Changes to a minibinder against a biotin/lipoyl-containing protein

The target was a biotin/lipoyl-containing protein from Actinomycetes, possibly just one domain of it.

Target sequence: MEKHGTPSEFDASPTWRLVVAPFKGIVKQSAVRAGDTLAPGTEVAVVESHRDRQPVTVPHGGTVVEWLVEDGDPVAPGMPLLRIHPQGAV

Starting binder: SLEELAARIAAEGVPSRELLRRRIDELEREAEEIEGQARDPEDRKILRRLIRQALKFGREAEAQVGEGQASSARQAVRTFAVLLIVLAEVARSQ

A model of the two together, with the target as the first chain:
């Protein structure tokens, strides 16, 4: 039997990742929806302020689990927008 | 207050299941007051959605602590805290 000196199965890393807002603004959702498979680099949203707009991408791709905001919601840095199931997650 | 609640969540790391339940109950009790800070019905809907998502992540953290999944719980707690911070900012701007 292998020793449990490694992290236990109860402490396994999460299989989901959060896509978060890069700065304060208003989120504009793309058309992606739960169940969609996203290629690396896919733009899933834009965060807009009156002086800036910044696309939000999924650098490793994955499958959309759920939106955590709706189009037009106010957001702040670190606020989750989308939960994804990344490819290759353990 | 909402800011105090967010700060307590952020400071506790991965709280016990019982502490998470207590924090979730506090948010549930304050929900109507927080929503009532918005005069505009559309802003009230935004606050309600933020509260719903914060409760969702608080409950996920509670469940993951109960199952001994500390890594997953940490992510959910962090998300819970960020959502509480955004709630405070949106409510204050009303």
């Amino acid at each position: 039997m292998e020793k449990h000196g490694t992290p236990s199965e109860f402490d396994a890393s999460p299989t989901w990742r959060l896509v978060v807002a890069p700065f304060k603004g208003i989120v504009k959702q793309s058309a992606v929806r739960a169940g969609d498979t996203l290629a690396p680099g896919t733009e899933v949203a834009v965060v807009e302020s009156h002086r800036d707009r910044q696309p939000v991408t999924v650098p490793h791709g994955g499958t959309v689990v759920e939106w955590l905001v709706e189009d037009g919601d106010p957001v702040a840095p670190g606020m989750p927008l989308l939960r994804i199931h990344p490819q290759g997650a353990v | 207050s909402l800011e105090e609640l967010a700060a307590r969540i952020a400071a506790e790391g991965v709280p016990s299941r019982e502490l998470l339940r207590r924090r979730i109950d506090e948010l549930e009790r304050e929900a109507e007051e927080i929503e009532g800070q918005a005069r505009d019905p559309e802003d009230r809907k935004i606050l309600r959605r933020l509260i719903r998502q914060a409760l969702k992540f608080g409950r996920e953290a509670e469940a993951q602590v109960g199952e001994g999944q500390a890594s997953s719980a940490r992510q959910a707690v962090r998300t819970f805290a960020v959502l509480l911070i955004v709630l405070a900012e949106v409510a204050r701007s009303q």

The structures and binding effects described here were all computed, and none should be taken as an experimental result.

1. The first mutant was I46E/S71H. The binder's Ile46 had rested against target Pro74, and its Ser71 had grazed target Ala12, Ser13 and Pro14. Our model suggested that the pair hindered recognition of the target. No reliable pose emerged. A glutamate beside target Asp73 may have been repelled, though His71 could also have contributed.

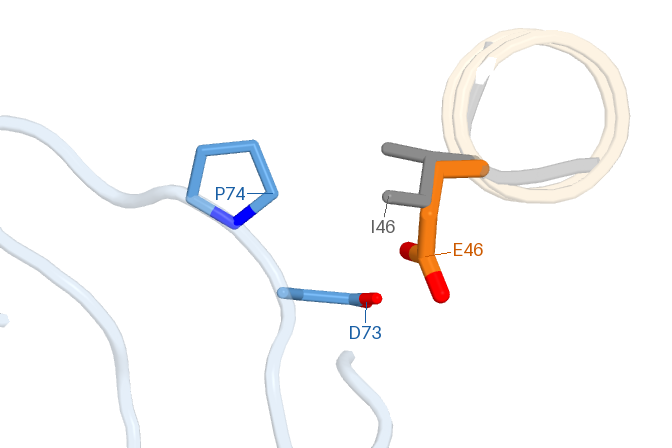
I46E on the earlier pose near target Asp73 and Pro74, with the old side chain gray, the new one orange and target residues blue. Only one of the repeated predictions is pictured each time, with dashes for its possible hydrogen bonds; the discussion ignores those that don't recur across predictions.

2. Q69Y/S72W changed the binder's loop residue Gln69, which had no lasting contact, and Ser72, which brushed target Pro14. In predicted binding, the advantage went to the running best. The mutant could not be placed with confidence, perhaps because the added aromatic bulk crowded this edge.

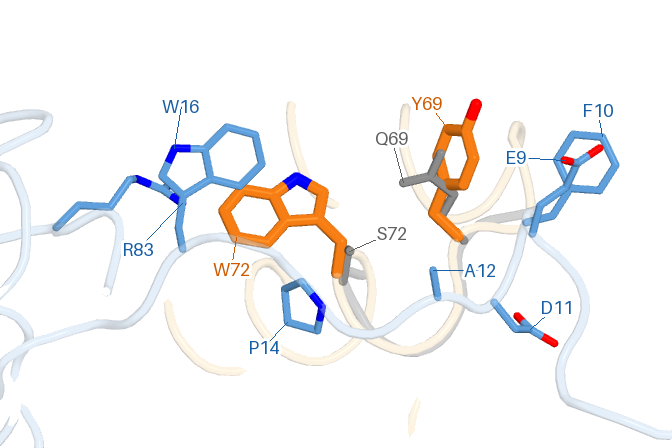
Q69Y/S72W on the earlier pose, with target Phe10, Asp11, Pro14 and Trp16.

3. R49Y/K56N replaced binder residues that formed salt bridges, Arg49 with target Glu70 and Asp73, and Lys56 with target Glu66. The mutant was expected to grip about as tightly as the running best. In a shifted pose, Tyr49 hydrogen-bonded to the backbone of target Leu68 and Val69 and lay against them and Met79, while Asn56 made no lasting contact. The new contacts may have offset the lost ones, but neither change was kept.

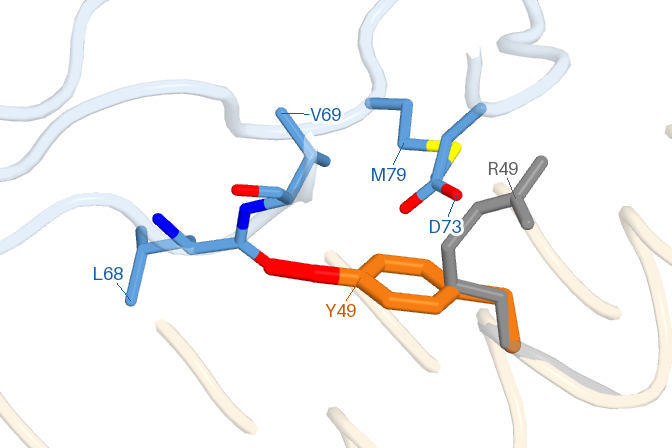
R49Y, with the old binder laid onto the new pose, beside target Leu68, Val69, Asp73 and Met79.

4. I46R/F57E altered the binder's contact with target Pro74 along with its Phe57, which sat against target Leu18, Leu68 and Arg83. The pair sharply lowered predicted affinity. No dependable pose was found. Both changes put a charge where nonpolar packing had been, which was probably costly.

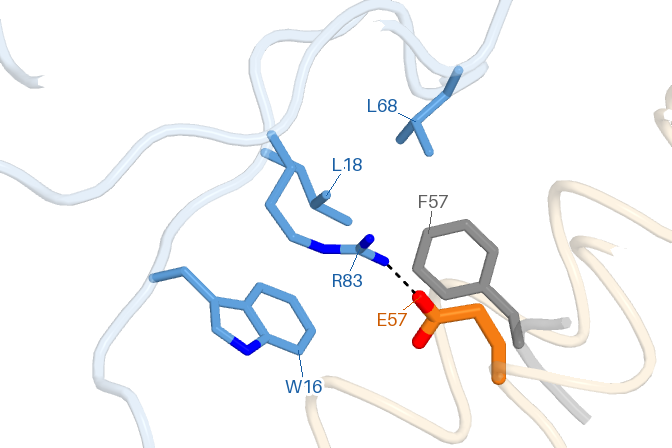
F57E with target Trp16, Leu18, Leu68 and Arg83.

5. Q69W/S71V changed the binder's free Gln69 and its Ser71, which skimmed target Ala12 to Pro14. Our model suggested that recognition was essentially unaffected. Val71 met target Phe10, while Trp69 found no regular partner. Position 69 apparently tolerated a large ring, but the running best stayed.

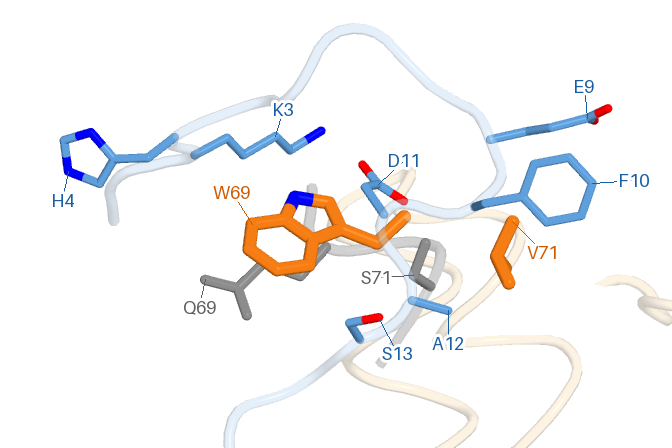
Q69W/S71V with target Phe10, Asp11, Ala12 and Ser13.

6. I46F/F57D again replaced the binder residues covering target Pro74 and the Leu18/Leu68 patch. The computed comparison favored the running best by a wide margin. The pose was uncertain. Aspartate would be a poor partner for leucines, although the ring at 46 may have added to the loss.

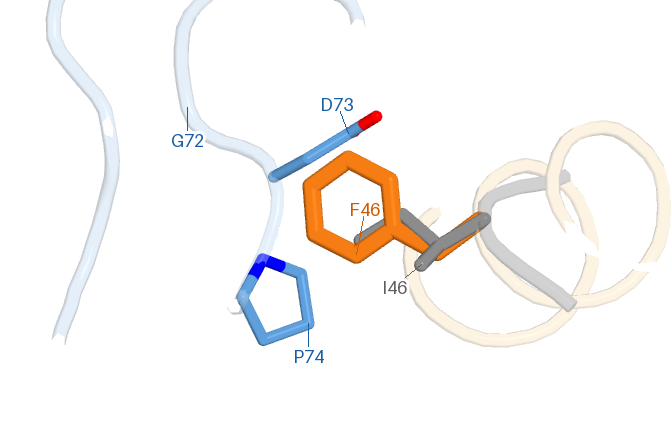
I46F on the earlier pose, with target Gly72, Asp73 and Pro74.

7. G68Y/Q75M changed the binder's loop residue Gly68, which had no stable contact, and Gln75, which leaned on target Leu18. The mutant was predicted to hold on more loosely than the running best. No trustworthy pose resulted. The loop may have needed glycine's flexibility, or position 75 its amide.

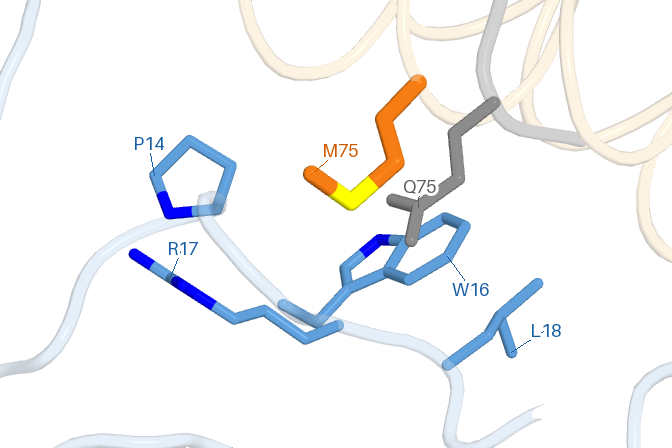
Q75M with target Pro14, Trp16, Arg17 and Leu18.

8. I46H/T79Y replaced the binder's Ile46, on target Pro74, and Thr79, which lay against target Leu18 and Pro80. These changes lowered modelled affinity. The binder's position was unresolved. Tyrosine may have been too large for threonine's space, or histidine a poor cover for the proline.

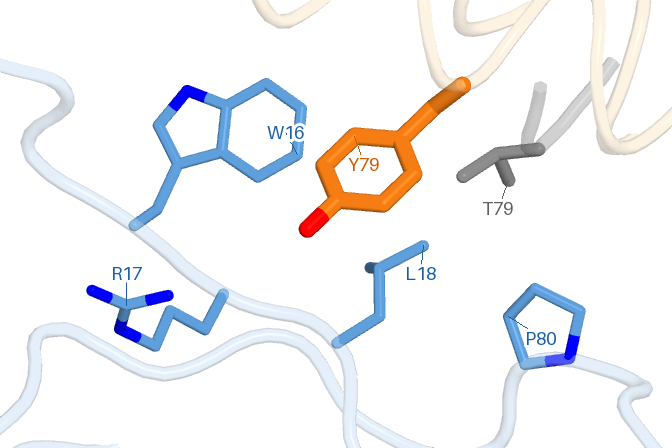
T79Y with target Trp16, Arg17, Leu18 and Pro80.

9. L83D/E89Y changed the binder's Leu83, which contacted target Met79, and Glu89, which just reached target Ala76. Our model suggested that the pair severely hindered recognition. No convincing complex formed. Burying aspartate against methionine seemed the likelier cause, though it was not tested alone.

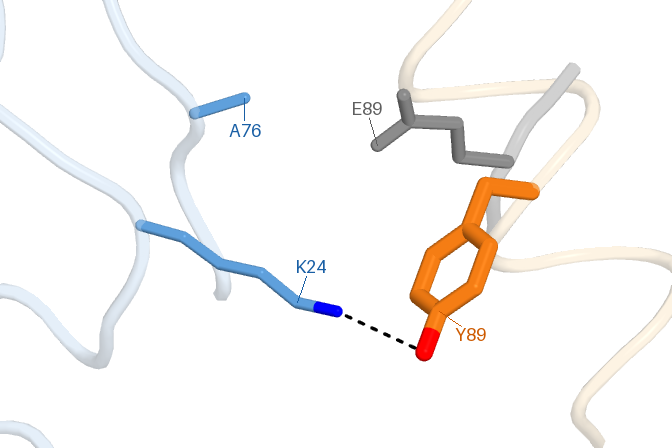
E89Y with target Lys24 and Ala76.

10. K56Y/Q75L replaced the binder's Lys56, paired with target Glu66, and Gln75, next to target Leu18. On computed binding, the running best came out ahead. The pose was unreliable. Mutant 3 had lost the same salt bridge without a net cost, so tyrosine's bulk or the missing amide may have mattered more.

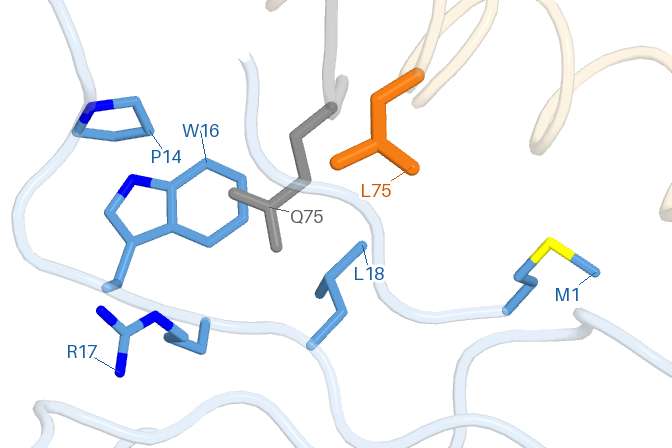
Q75L with target Pro14, Trp16, Arg17 and Leu18.

11. I46Y/F57L returned to the binder residues on target Pro74 and on Leu18, Leu68 and Arg83. The expected grip was far looser than that of the running best. The mutant had no well-defined pose. Leucine might not have replaced the broad face of phenylalanine, but position 46 had changed too.

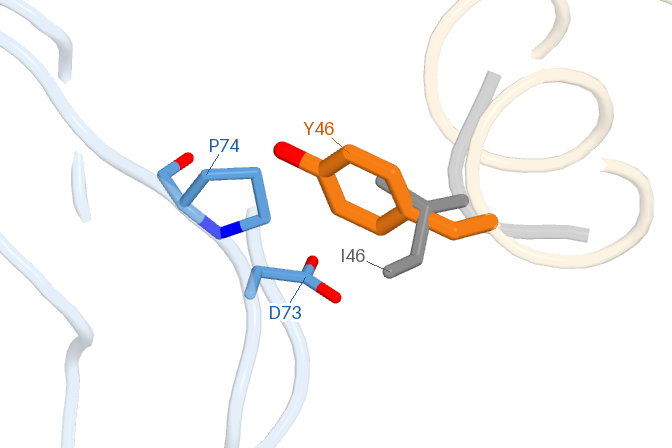
I46Y on the earlier pose, with target Asp73 and Pro74.

12. S72W/V90Y enlarged the binder's Ser72 and Val90, which lightly touched target Pro14 and Pro74, respectively. Predicted affinity fell. The placement was again doubtful. Sharing S72W with mutant 2 hinted that tryptophan fitted poorly there.

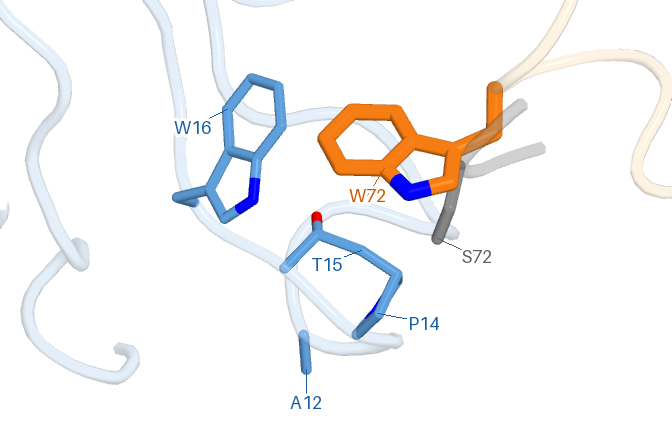
S72W with target Ala12, Pro14, Thr15 and Trp16.

13. E67Q/T79A changed the binder's Glu67, which had no persistent contact, and Thr79, against target Leu18 and Pro80. Our model suggested that the pair greatly enhanced recognition. Ala79 still touched target Pro80, which the binder's Phe57 now reached too, while Gln67 stayed free. A smaller residue may have let the helices settle closer, and losing a negative charge may have suited the acidic target. This became the running best.

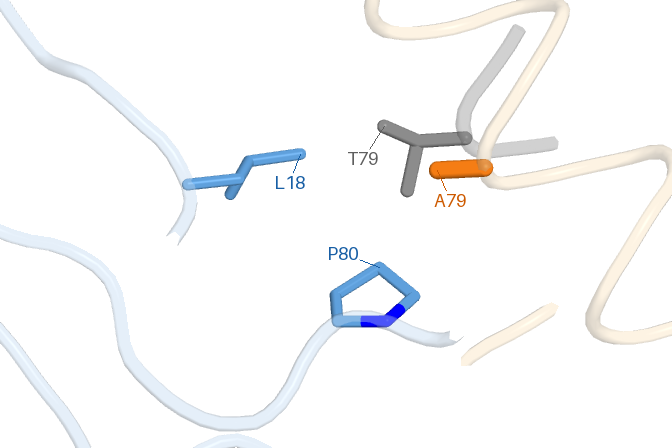
T79A with target Leu18 and Pro80.

14. F57R/R78F replaced the binder's Phe57, now on target Leu18, Leu68, Pro80 and Arg83, and Arg78, which had no regular partner. The running best held a large advantage in predicted binding. In a different pose, Arg57 paired with target Glu66 but sat near the like-charged Arg83, and Phe78 lay on target Pro14 and Trp16. These contacts apparently could not replace the ring at 57.

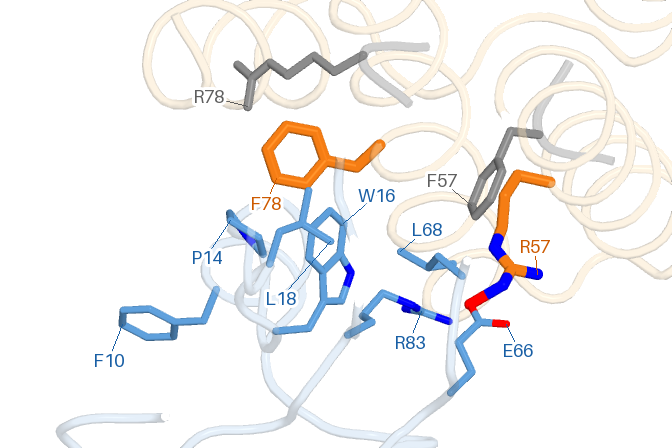
F57R/R78F with target Pro14, Trp16, Leu18, Glu66, Leu68 and Arg83.

15. L50Y/Q75L changed the binder's Leu50, which grazed target Met79, and Gln75, now lightly touching target Pro14, Trp16 and Leu18. The mutant was modelled to grip more loosely than the running best. Tyr50 hydrogen-bonded to target Asp73 and the Pro74 backbone and rested on Met79. Leu75 settled on target Pro14 and Trp16, while the binder's Leu83 lost target Pro80. The contacts did not readily explain the decline.

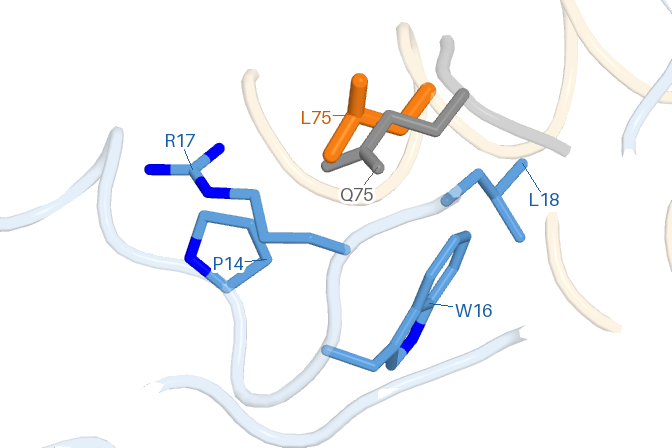
Q75L with target Pro14, Trp16, Arg17 and Leu18.

16. R74I/Q75K replaced the binder's Arg74, which had no lasting contact, and Gln75, by target Pro14, Trp16 and Leu18. The pair reduced computed affinity. The pose moved, and neither new residue held on to the target. Every replacement of Gln75 had accompanied a loss, suggesting that its neutral, polar side chain suited the site.

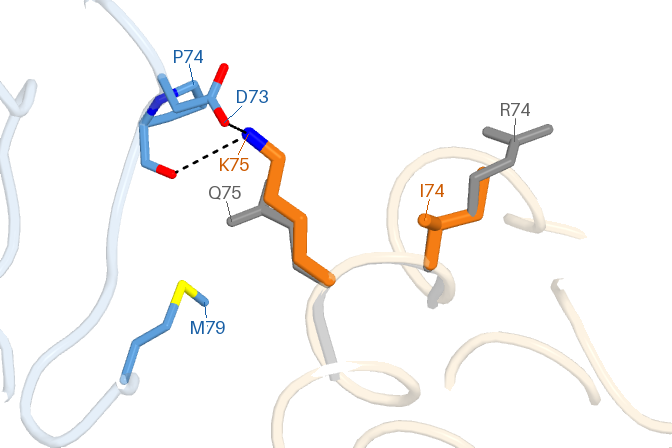
R74I/Q75K, with the old binder laid onto the new pose, and target Asp73, Pro74 and Met79.

17. I46L/Q69R changed the binder's Ile46, on target Pro74, and the unengaged Gln69. Our model suggested that the pair improved recognition. Leu46 kept the proline contact, and Arg69 brushed target Asp11. The binder's Glu60 also gained contact with target Trp16, and its Glu89 a salt bridge with target Lys24. Leucine's shape or the added positive charge could have helped. Both were carried forward.

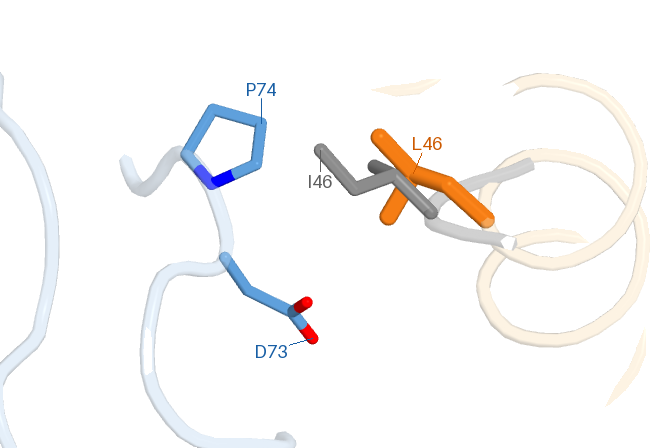
I46L with target Asp73 and Pro74.

18. R49K/R78D replaced the binder's Arg49, bridged to target Glu70 and Asp73, and the unpartnered Arg78. In predicted binding, the mutant beat the running best. Lys49 kept both salt bridges, and Asp78 made no stable contact. As the pose shifted, the binder's Asp43 paired with target Lys24, its Lys45 paired with target Asp73, and its Glu42 met target Pro74. This may have outweighed lost packing on target Pro80 and Trp16. Both changes were kept.

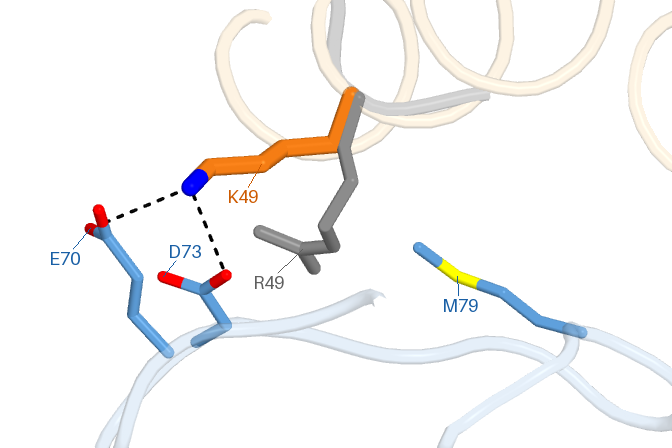
R49K, with the old binder laid onto the new pose, beside target Glu70, Asp73 and Met79.

Mutant 18 was the best overall, carrying I46L/R49K/E67Q/Q69R/R78D/T79A. It had a confidently modelled interface and far better predicted binding than the start.

Final binder: SLEELAARIAAEGVPSRELLRRRIDELEREAEEIEGQARDPEDRKLLRKLIRQALKFGREAEAQVGQGRASSARQAVDAFAVLLIVLAEVARSQ

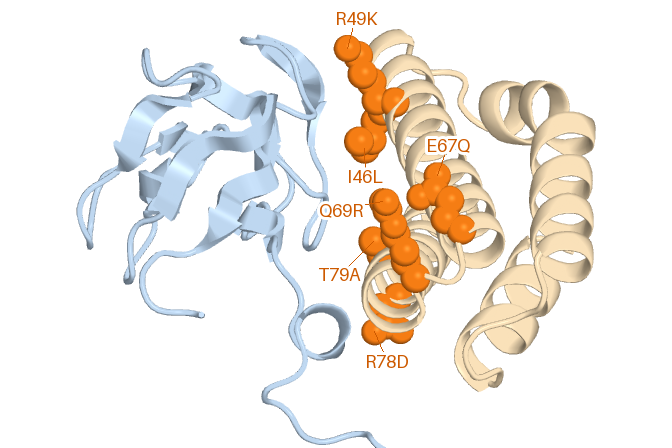
The final complex, with the target pale blue, the binder pale orange and the changed side chains as orange spheres.

Since every change came in a pair, the lessons for single positions were inferences. The predictions favored a nonpolar center on binder helices 3 and 4. This meant Phe57 against target Trp16, Leu18, Leu68 and Arg83, an aliphatic Leu46 over target Pro74 to Ala76 and Met79, Leu50 on target Met79, Leu83 on target Pro80, and a small residue at 79.

Around that center, they favored complementary charges, with the binder's Lys45 on target Asp73, Lys49 on Glu70 and Asp73, Lys56 on Glu66, Asp43 on Lys24, and Glu60 on Arg83. Neutral polar binder residues supplied hydrogen bonds, from Gln53 to the backbone of target Leu68 and Pro80, Gln75 to target Trp16, and Ser71 to target Asp11.

The predictions argued against replacing the binder's Phe57 or Gln75, putting charges at 46 or 83, and adding rings at 46, 72 or 79. Extra bulk or extra contacts did not by themselves ensure better predicted binding.